# Designing a minibinder against a YecA family protein

The target is a YecA family protein from Gammaproteobacteria, possibly a single domain of it. Its site is mostly helical, with acidic residues around a hydrophobic patch.

Target sequence: MSAVNLPDFEHTLAIAQGNLEAPELAECHGIVCGLLCRLPDASLDVFVGLLDMLELVNTPGPGLKMSLEELLNSSRAQLADEDLGLALWLPNDDEGLEERTMALSQWCSGFLAGLGSSGDDTLKAMSDDANDGLKDLQQISTADVSDTDESEEDENAFVEIVEYIRVVILMIREDLRGPDGEDLIH

Starting binder sequence: MEDFSVEEAKEILREVRERGRGAQLAAALELYISYAERPGYSESIVRHRLFIVKALYRIYERRLAR

The target's patch comprises Leu84, Tyr164, Val167, Val168, Leu170 and Met171, bordered by Glu160, Glu163, Arg166, Glu174 and Asp175. The binder meets it mainly through helix 3 and has 66 residues, so higher numbers always belong to the target. Each round mutates the parent sequence, the best binder so far. All structures and binding outcomes here are computed, not measured.

## Round 1: Arg62Lys

Binder Arg62, in helix 3, rests against target Glu174 and hydrogen-bonds to its backbone. The short version for Arg62Lys: likely no change in predicted binding. Lysine keeps both interactions, which may explain the tie. The parent sequence stays.

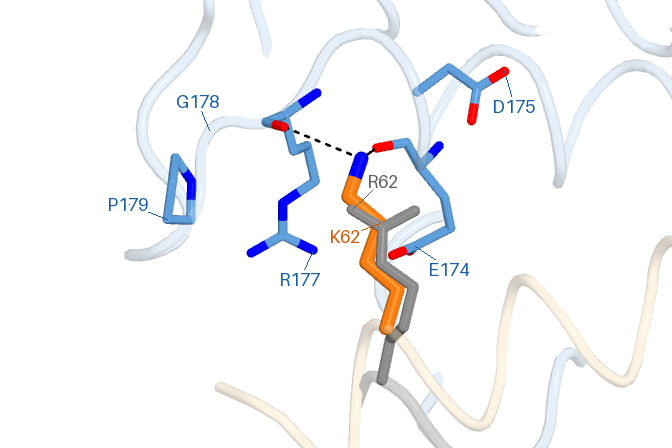
Arg62Lys near target Glu174 and Asp175, with the old side chain gray, the new one orange and target residues blue. These views use one predicted model apiece and draw its polar contacts as dashes; the discussion ignores those that don't recur across predictions.

## Round 2: Ala55Pro

Binder Ala55, in helix 3, touches target Met171. Ala55Pro makes predicted binding stronger. Proline reaches Val167 and Val168 as well, and its compact ring may fit well enough to offset its usual cost in a helix. Elsewhere, binder Gln24 gains hydrogen bonds to the target backbone, while Arg21 loses its salt bridge to Glu82. This becomes the parent sequence.

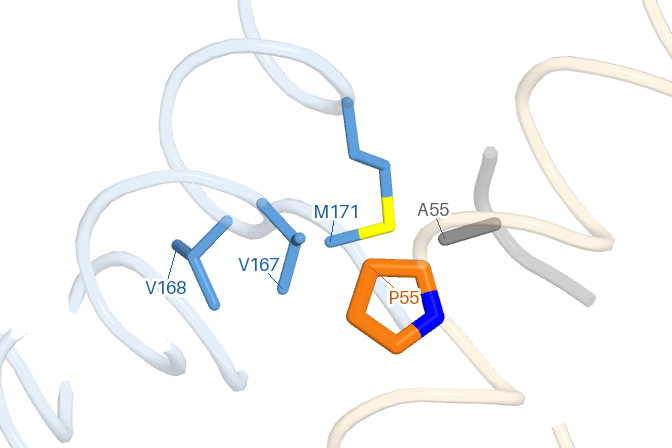
Ala55Pro near target Val167, Val168 and Met171.

## Round 3: Arg21Leu

Binder Arg21, in a loop, now has no lasting target contact. Under Arg21Leu, predicted affinity holds steady. Leucine finds no partner either, suggesting that this side chain contributes little. The mutation is not kept.

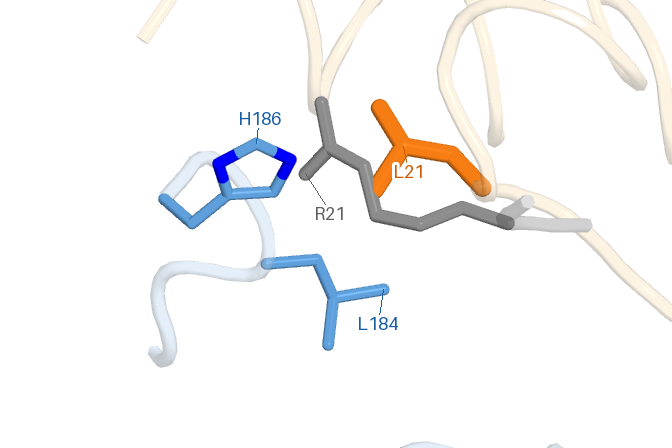
Arg21Leu with target Leu184 and His186.

## Round 4: Arg62Lys

Binder Arg62 now touches target Glu174 and Asp175 and hydrogen-bonds to the backbone of Glu174 and Arg177. The prediction for Arg62Lys, in short: likely no change. Lysine only leans on Glu174, so those hydrogen bonds appear dispensable here. Arginine stays.

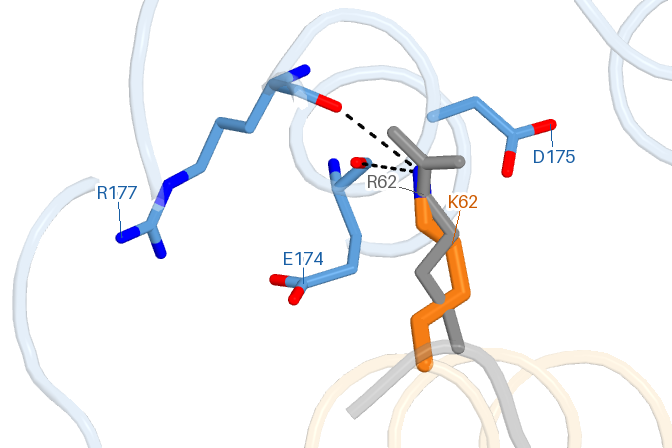
Arg62Lys near target Glu174, Asp175 and Arg177.

## Round 5: Gln24Glu + Phe51Glu

Binder Gln24, in helix 2, touches target Leu84 and hydrogen-bonds to Arg166 and the backbone of Asp83 and Leu84. Phe51, in helix 3, lies against target Tyr164. Gln24Glu + Phe51Glu makes predicted binding much stronger.

Glu24 gives up the backbone bonds but forms a salt bridge with Arg166, Glu51 still meets Tyr164, and binder His48 gains a hydrogen bond to Glu163. The charge pairing plausibly helps, though neither mutation is tested alone. Both enter the parent sequence.

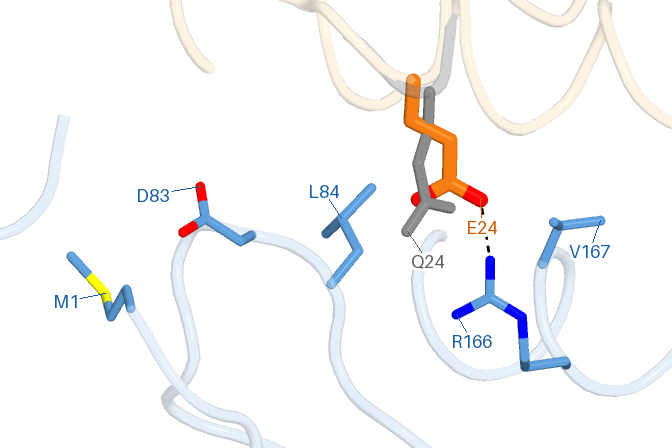
Gln24Glu near target Asp83, Leu84 and Arg166.

## Round 6: His48Asp + Pro55Leu

Binder His48, in helix 3, touches target Glu160 and Glu163, while Pro55 sits on Val167 and Met171. Under His48Asp + Pro55Leu, predicted affinity drops sharply. No reliable bound arrangement emerges. Aspartate may repel the glutamates and leucine may crowd the patch, but their effects cannot be separated. Neither is kept.

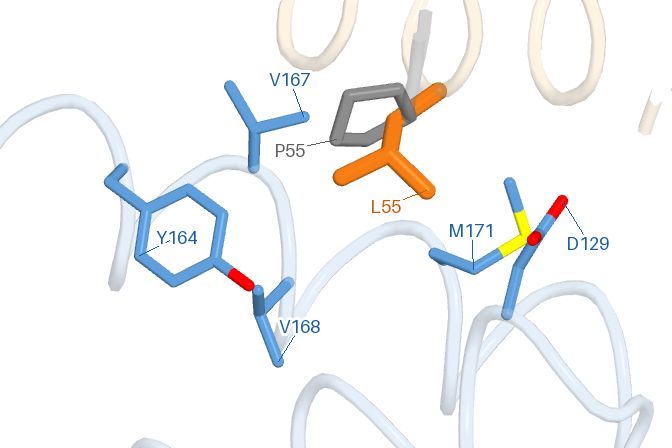
Pro55Leu near target Tyr164, Val167 and Met171.

## Round 7: Ile59Val

Binder Ile59, in helix 3, nestles against target Leu170, Met171 and Glu174. The short version for Ile59Val: worse predicted binding. Valine trades Met171 for Leu84 as the binder shifts, perhaps because the shorter side chain underfills the space. Isoleucine stays.

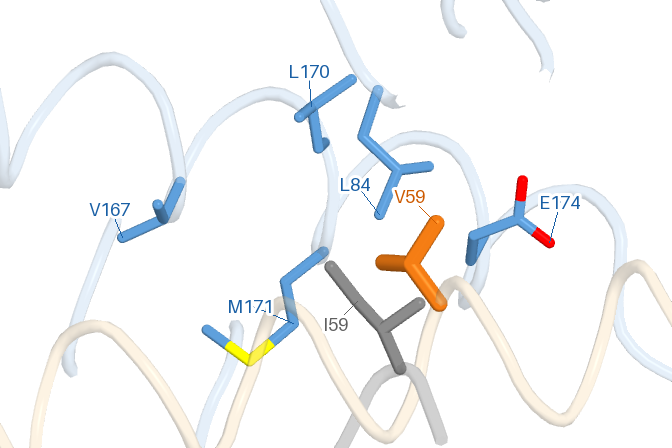
Ile59Val near target Leu84, Leu170, Met171 and Glu174.

## Round 8: Ile59Arg

Binder Ile59 offers a nonpolar surface to target Leu170 and Met171. Ile59Arg makes modelled binding much weaker. The binder cannot be placed with confidence, probably because a long, charged side chain suits this largely hydrophobic spot poorly. The mutation is dropped.

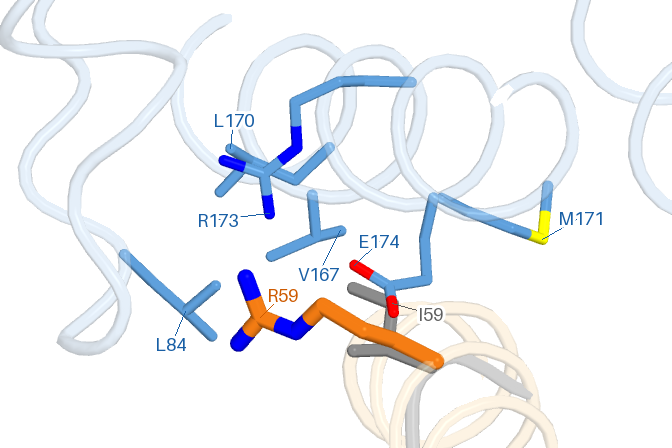
Ile59Arg laid onto the parent's pose, near target Leu84, Leu170, Met171 and Glu174.

## Round 9: Pro55Met

Binder Pro55 contacts target Val167 and Met171. Under Pro55Met, computed affinity falls steeply. Methionine also reaches Tyr164 and Val168, but the binder moves, separating its His48 from Glu163 and its Glu51 from Tyr164. The extra bulk seems to displace the helix. Proline stays.

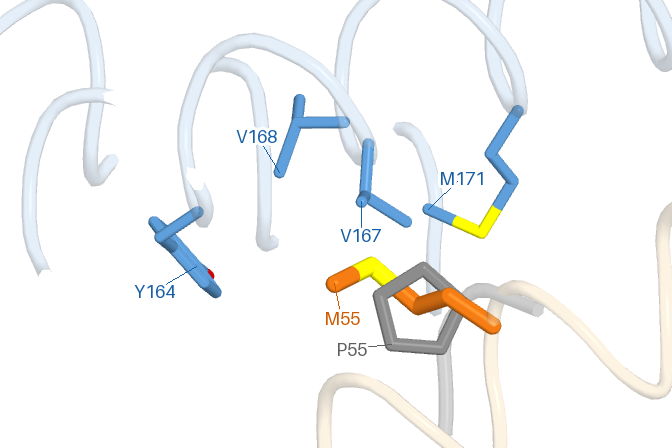
Pro55Met near target Tyr164, Val167, Val168 and Met171.

## Round 10: Met1Ser + Arg66Lys

At the binder's ends, Met1 touches and hydrogen-bonds to target Asp129, while Arg66 pairs with Glu174, touches Glu182 and bonds to the backbone of Glu174 and Arg177. The prediction for Met1Ser + Arg66Lys, in short: likely worse binding. Serine only grazes Asp129. Lysine keeps the salt bridge but loses the backbone bonds and sits near positively charged Arg177. Either change could be responsible, and neither is kept.

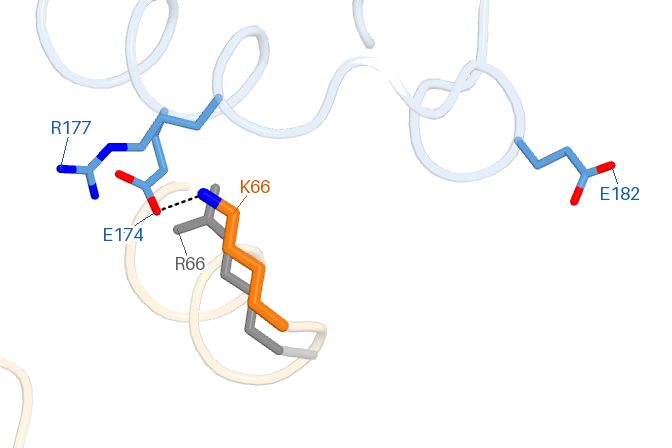
Arg66Lys near target Glu174, Arg177 and Glu182.

## Round 11: Pro55Ala

This mutation restores the starting residue where binder Pro55 meets target Val167 and Met171. Pro55Ala makes predicted binding much weaker. No dependable complex results. Alanine probably fills too little of a space that methionine overfills. The parent sequence keeps proline.

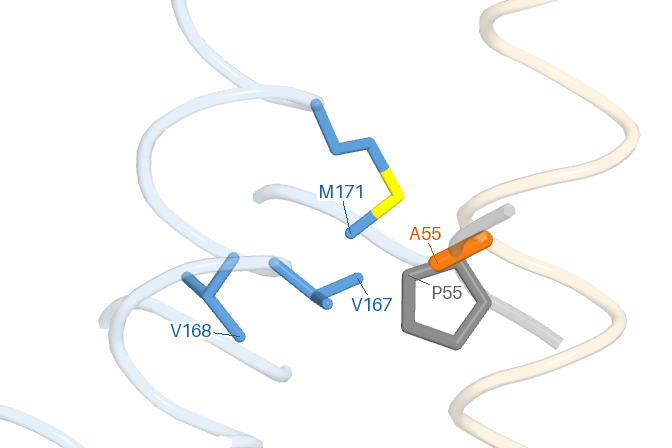
Pro55Ala near target Val167, Val168 and Met171.

## Round 12: His48Lys

Binder His48 lies against target Glu160 and Glu163, hydrogen-bonding to the latter. Under His48Lys, expected affinity goes far down. Lysine forms a salt bridge with Glu160 but leaves Glu163, suggesting that histidine's fit matters more than positive charge. Histidine stays.

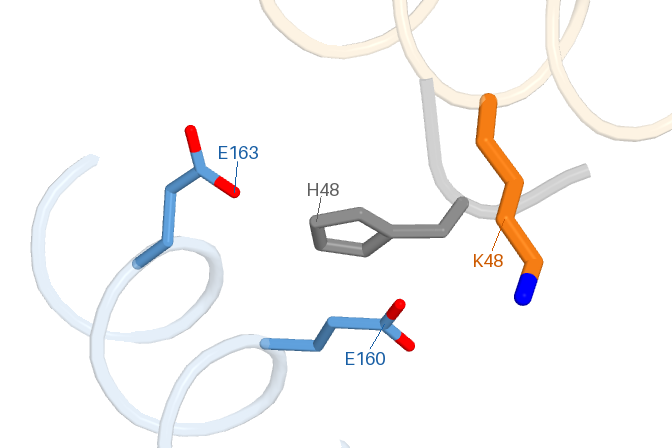
His48Lys near target Glu160 and Glu163.

## Round 13: Arg21Thr + His48Lys

Binder Arg21 has no stable partner, while His48 engages target Glu160 and Glu163. The short version for Arg21Thr + His48Lys: worse predicted binding. Lysine again holds Glu160 and loses Glu163. Threonine stays unengaged, so the contacts do not clearly explain why the decline is milder than with His48Lys alone. Neither is kept.

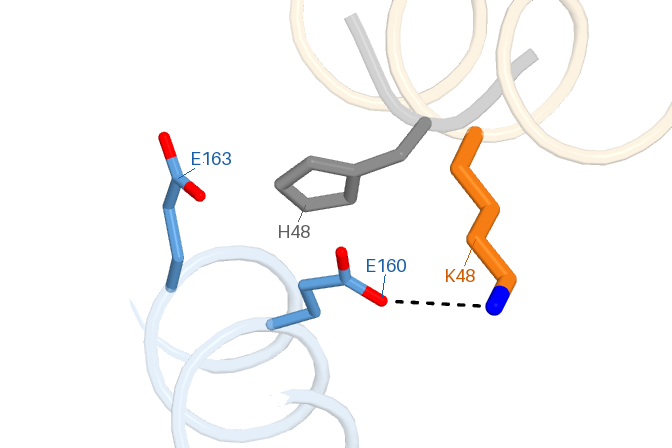
His48Lys beside target Glu160 and Glu163.

## Round 14: Arg49Leu + Ile52Met

In binder helix 3, Arg49 forms a salt bridge with target Glu163, and Ile52 presses against Glu163, Tyr164 and Val167. Arg49Leu + Ile52Met makes computed binding much weaker. The binder's placement becomes uncertain, which could reflect the lost charge pair, the loss of isoleucine's branched shape, or both. The pair is dropped.

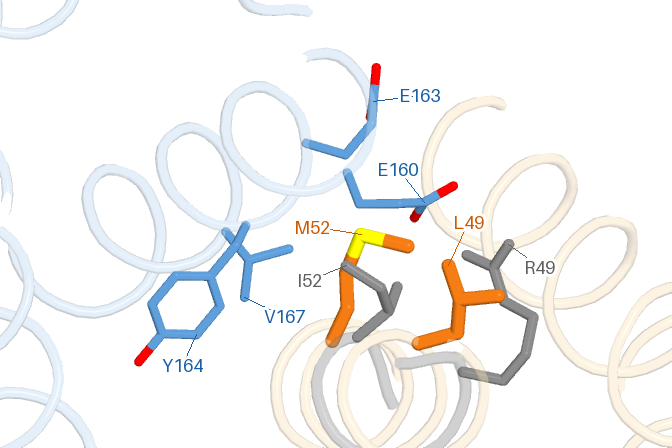
Arg49Leu + Ile52Met near target Glu163, Tyr164 and Val167.

## Round 15: His48Arg + Arg58Lys

Binder His48 meets target Glu160 and Glu163, while Arg58, further along helix 3, touches Met171 and pairs with Asp175. Under His48Arg + Arg58Lys, predicted affinity falls sharply. Arg48 pairs only with Glu160, Lys58 holds no persistent contact, and the binder shifts. Lysine may lack the reach needed at 58, though its effect is not isolated. Neither is kept.

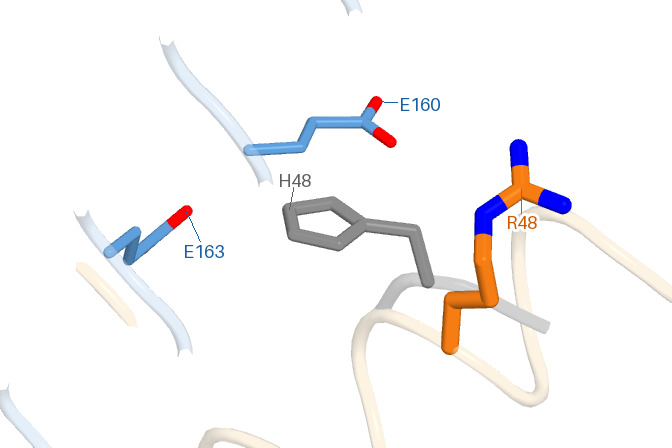
His48Arg near target Glu160 and Glu163.

## Round 16: Arg62Lys + Arg63His

Binder Arg62 touches target Glu174 and Asp175. Its neighbor Arg63 pairs with Glu174 and bonds to the Glu82 backbone, close to positively charged Arg173 and Arg177. The prediction for Arg62Lys + Arg63His, in short: likely much worse binding.

Lys62 loses Asp175, and His63 hydrogen-bonds to Glu174 but loses the salt bridge and the Glu82 bond. Suspicion falls on Arg63His because Arg62Lys alone is neutral, though only tested in earlier parent sequences. Both arginines stay.

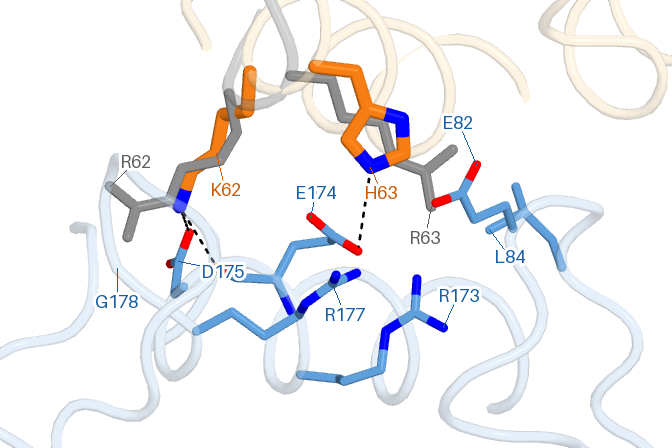
Arg62Lys + Arg63His near target Glu82, Glu174 and Asp175.

## Round 17: His48Arg

Binder His48 touches target Glu160 and hydrogen-bonds to Glu163. His48Arg alone makes predicted binding much weaker. Like lysine, arginine pairs with Glu160 and abandons Glu163, again suggesting that a compact polar ring fits better than a long cation. The parent sequence is unchanged.

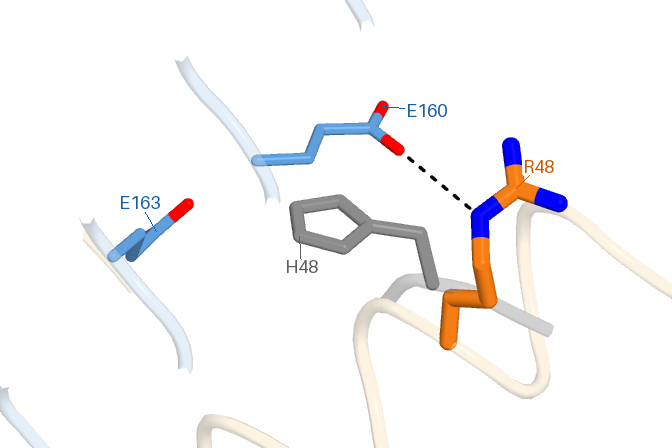
His48Arg beside target Glu160 and Glu163.

## Round 18: Arg49Gln + Ile52Arg

Binder Arg49 pairs with target Glu163, and Ile52 contacts Glu163, Tyr164 and Val167. Under Arg49Gln + Ile52Arg, modelled affinity drops steeply. No trustworthy binding mode appears. Glutamine cannot form the salt bridge and arginine brings charge to the hydrophobic patch, so either may contribute. Neither is kept.

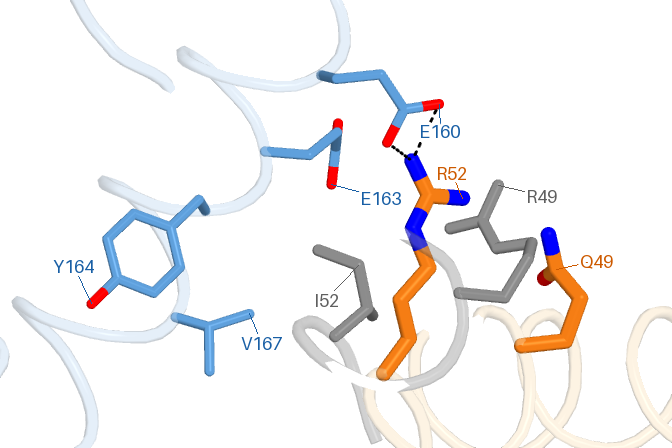
Arg49Gln + Ile52Arg near target Glu163, Tyr164 and Val167.

## The best design

The best design carries Gln24Glu + Phe51Glu + Ala55Pro. It is predicted to bind far better than the start, with a confidently modelled interface.

Final sequence: MEDFSVEEAKEILREVRERGRGAELAAALELYISYAERPGYSESIVRHRLEIVKPLYRIYERRLAR

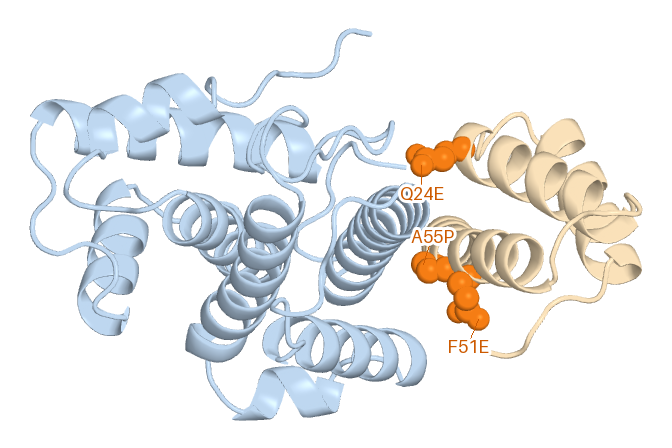
The final complex, with the target pale blue, the binder pale orange and side chains that differ from the start as orange spheres.

## What this target wants

The predictions favor a closely fitted nonpolar face on binder helix 3, with Ile52, Pro55, Leu56 and Ile59 covering target Tyr164, Val167, Leu170 and Met171. Proline outperforms alanine and methionine at 55, and isoleucine outperforms valine and arginine at 59.

Around that face, they favor histidine at 48, hydrogen-bonded to target Glu163. The glutamates at 24 and 51, facing target Arg166 and Tyr164, are supported as a pair. Arginines at 49, 58, 63 and 66 complement target Glu163, Asp175 and Glu174, although the evidence for them comes from double mutations. Binder positions 21 and 62 tolerate the single substitutions tried.

The predictions argue against changing side-chain size at 55 or 59, putting charge into the nonpolar face, and placing a long cation at 48 merely because its neighbors on the target are acidic.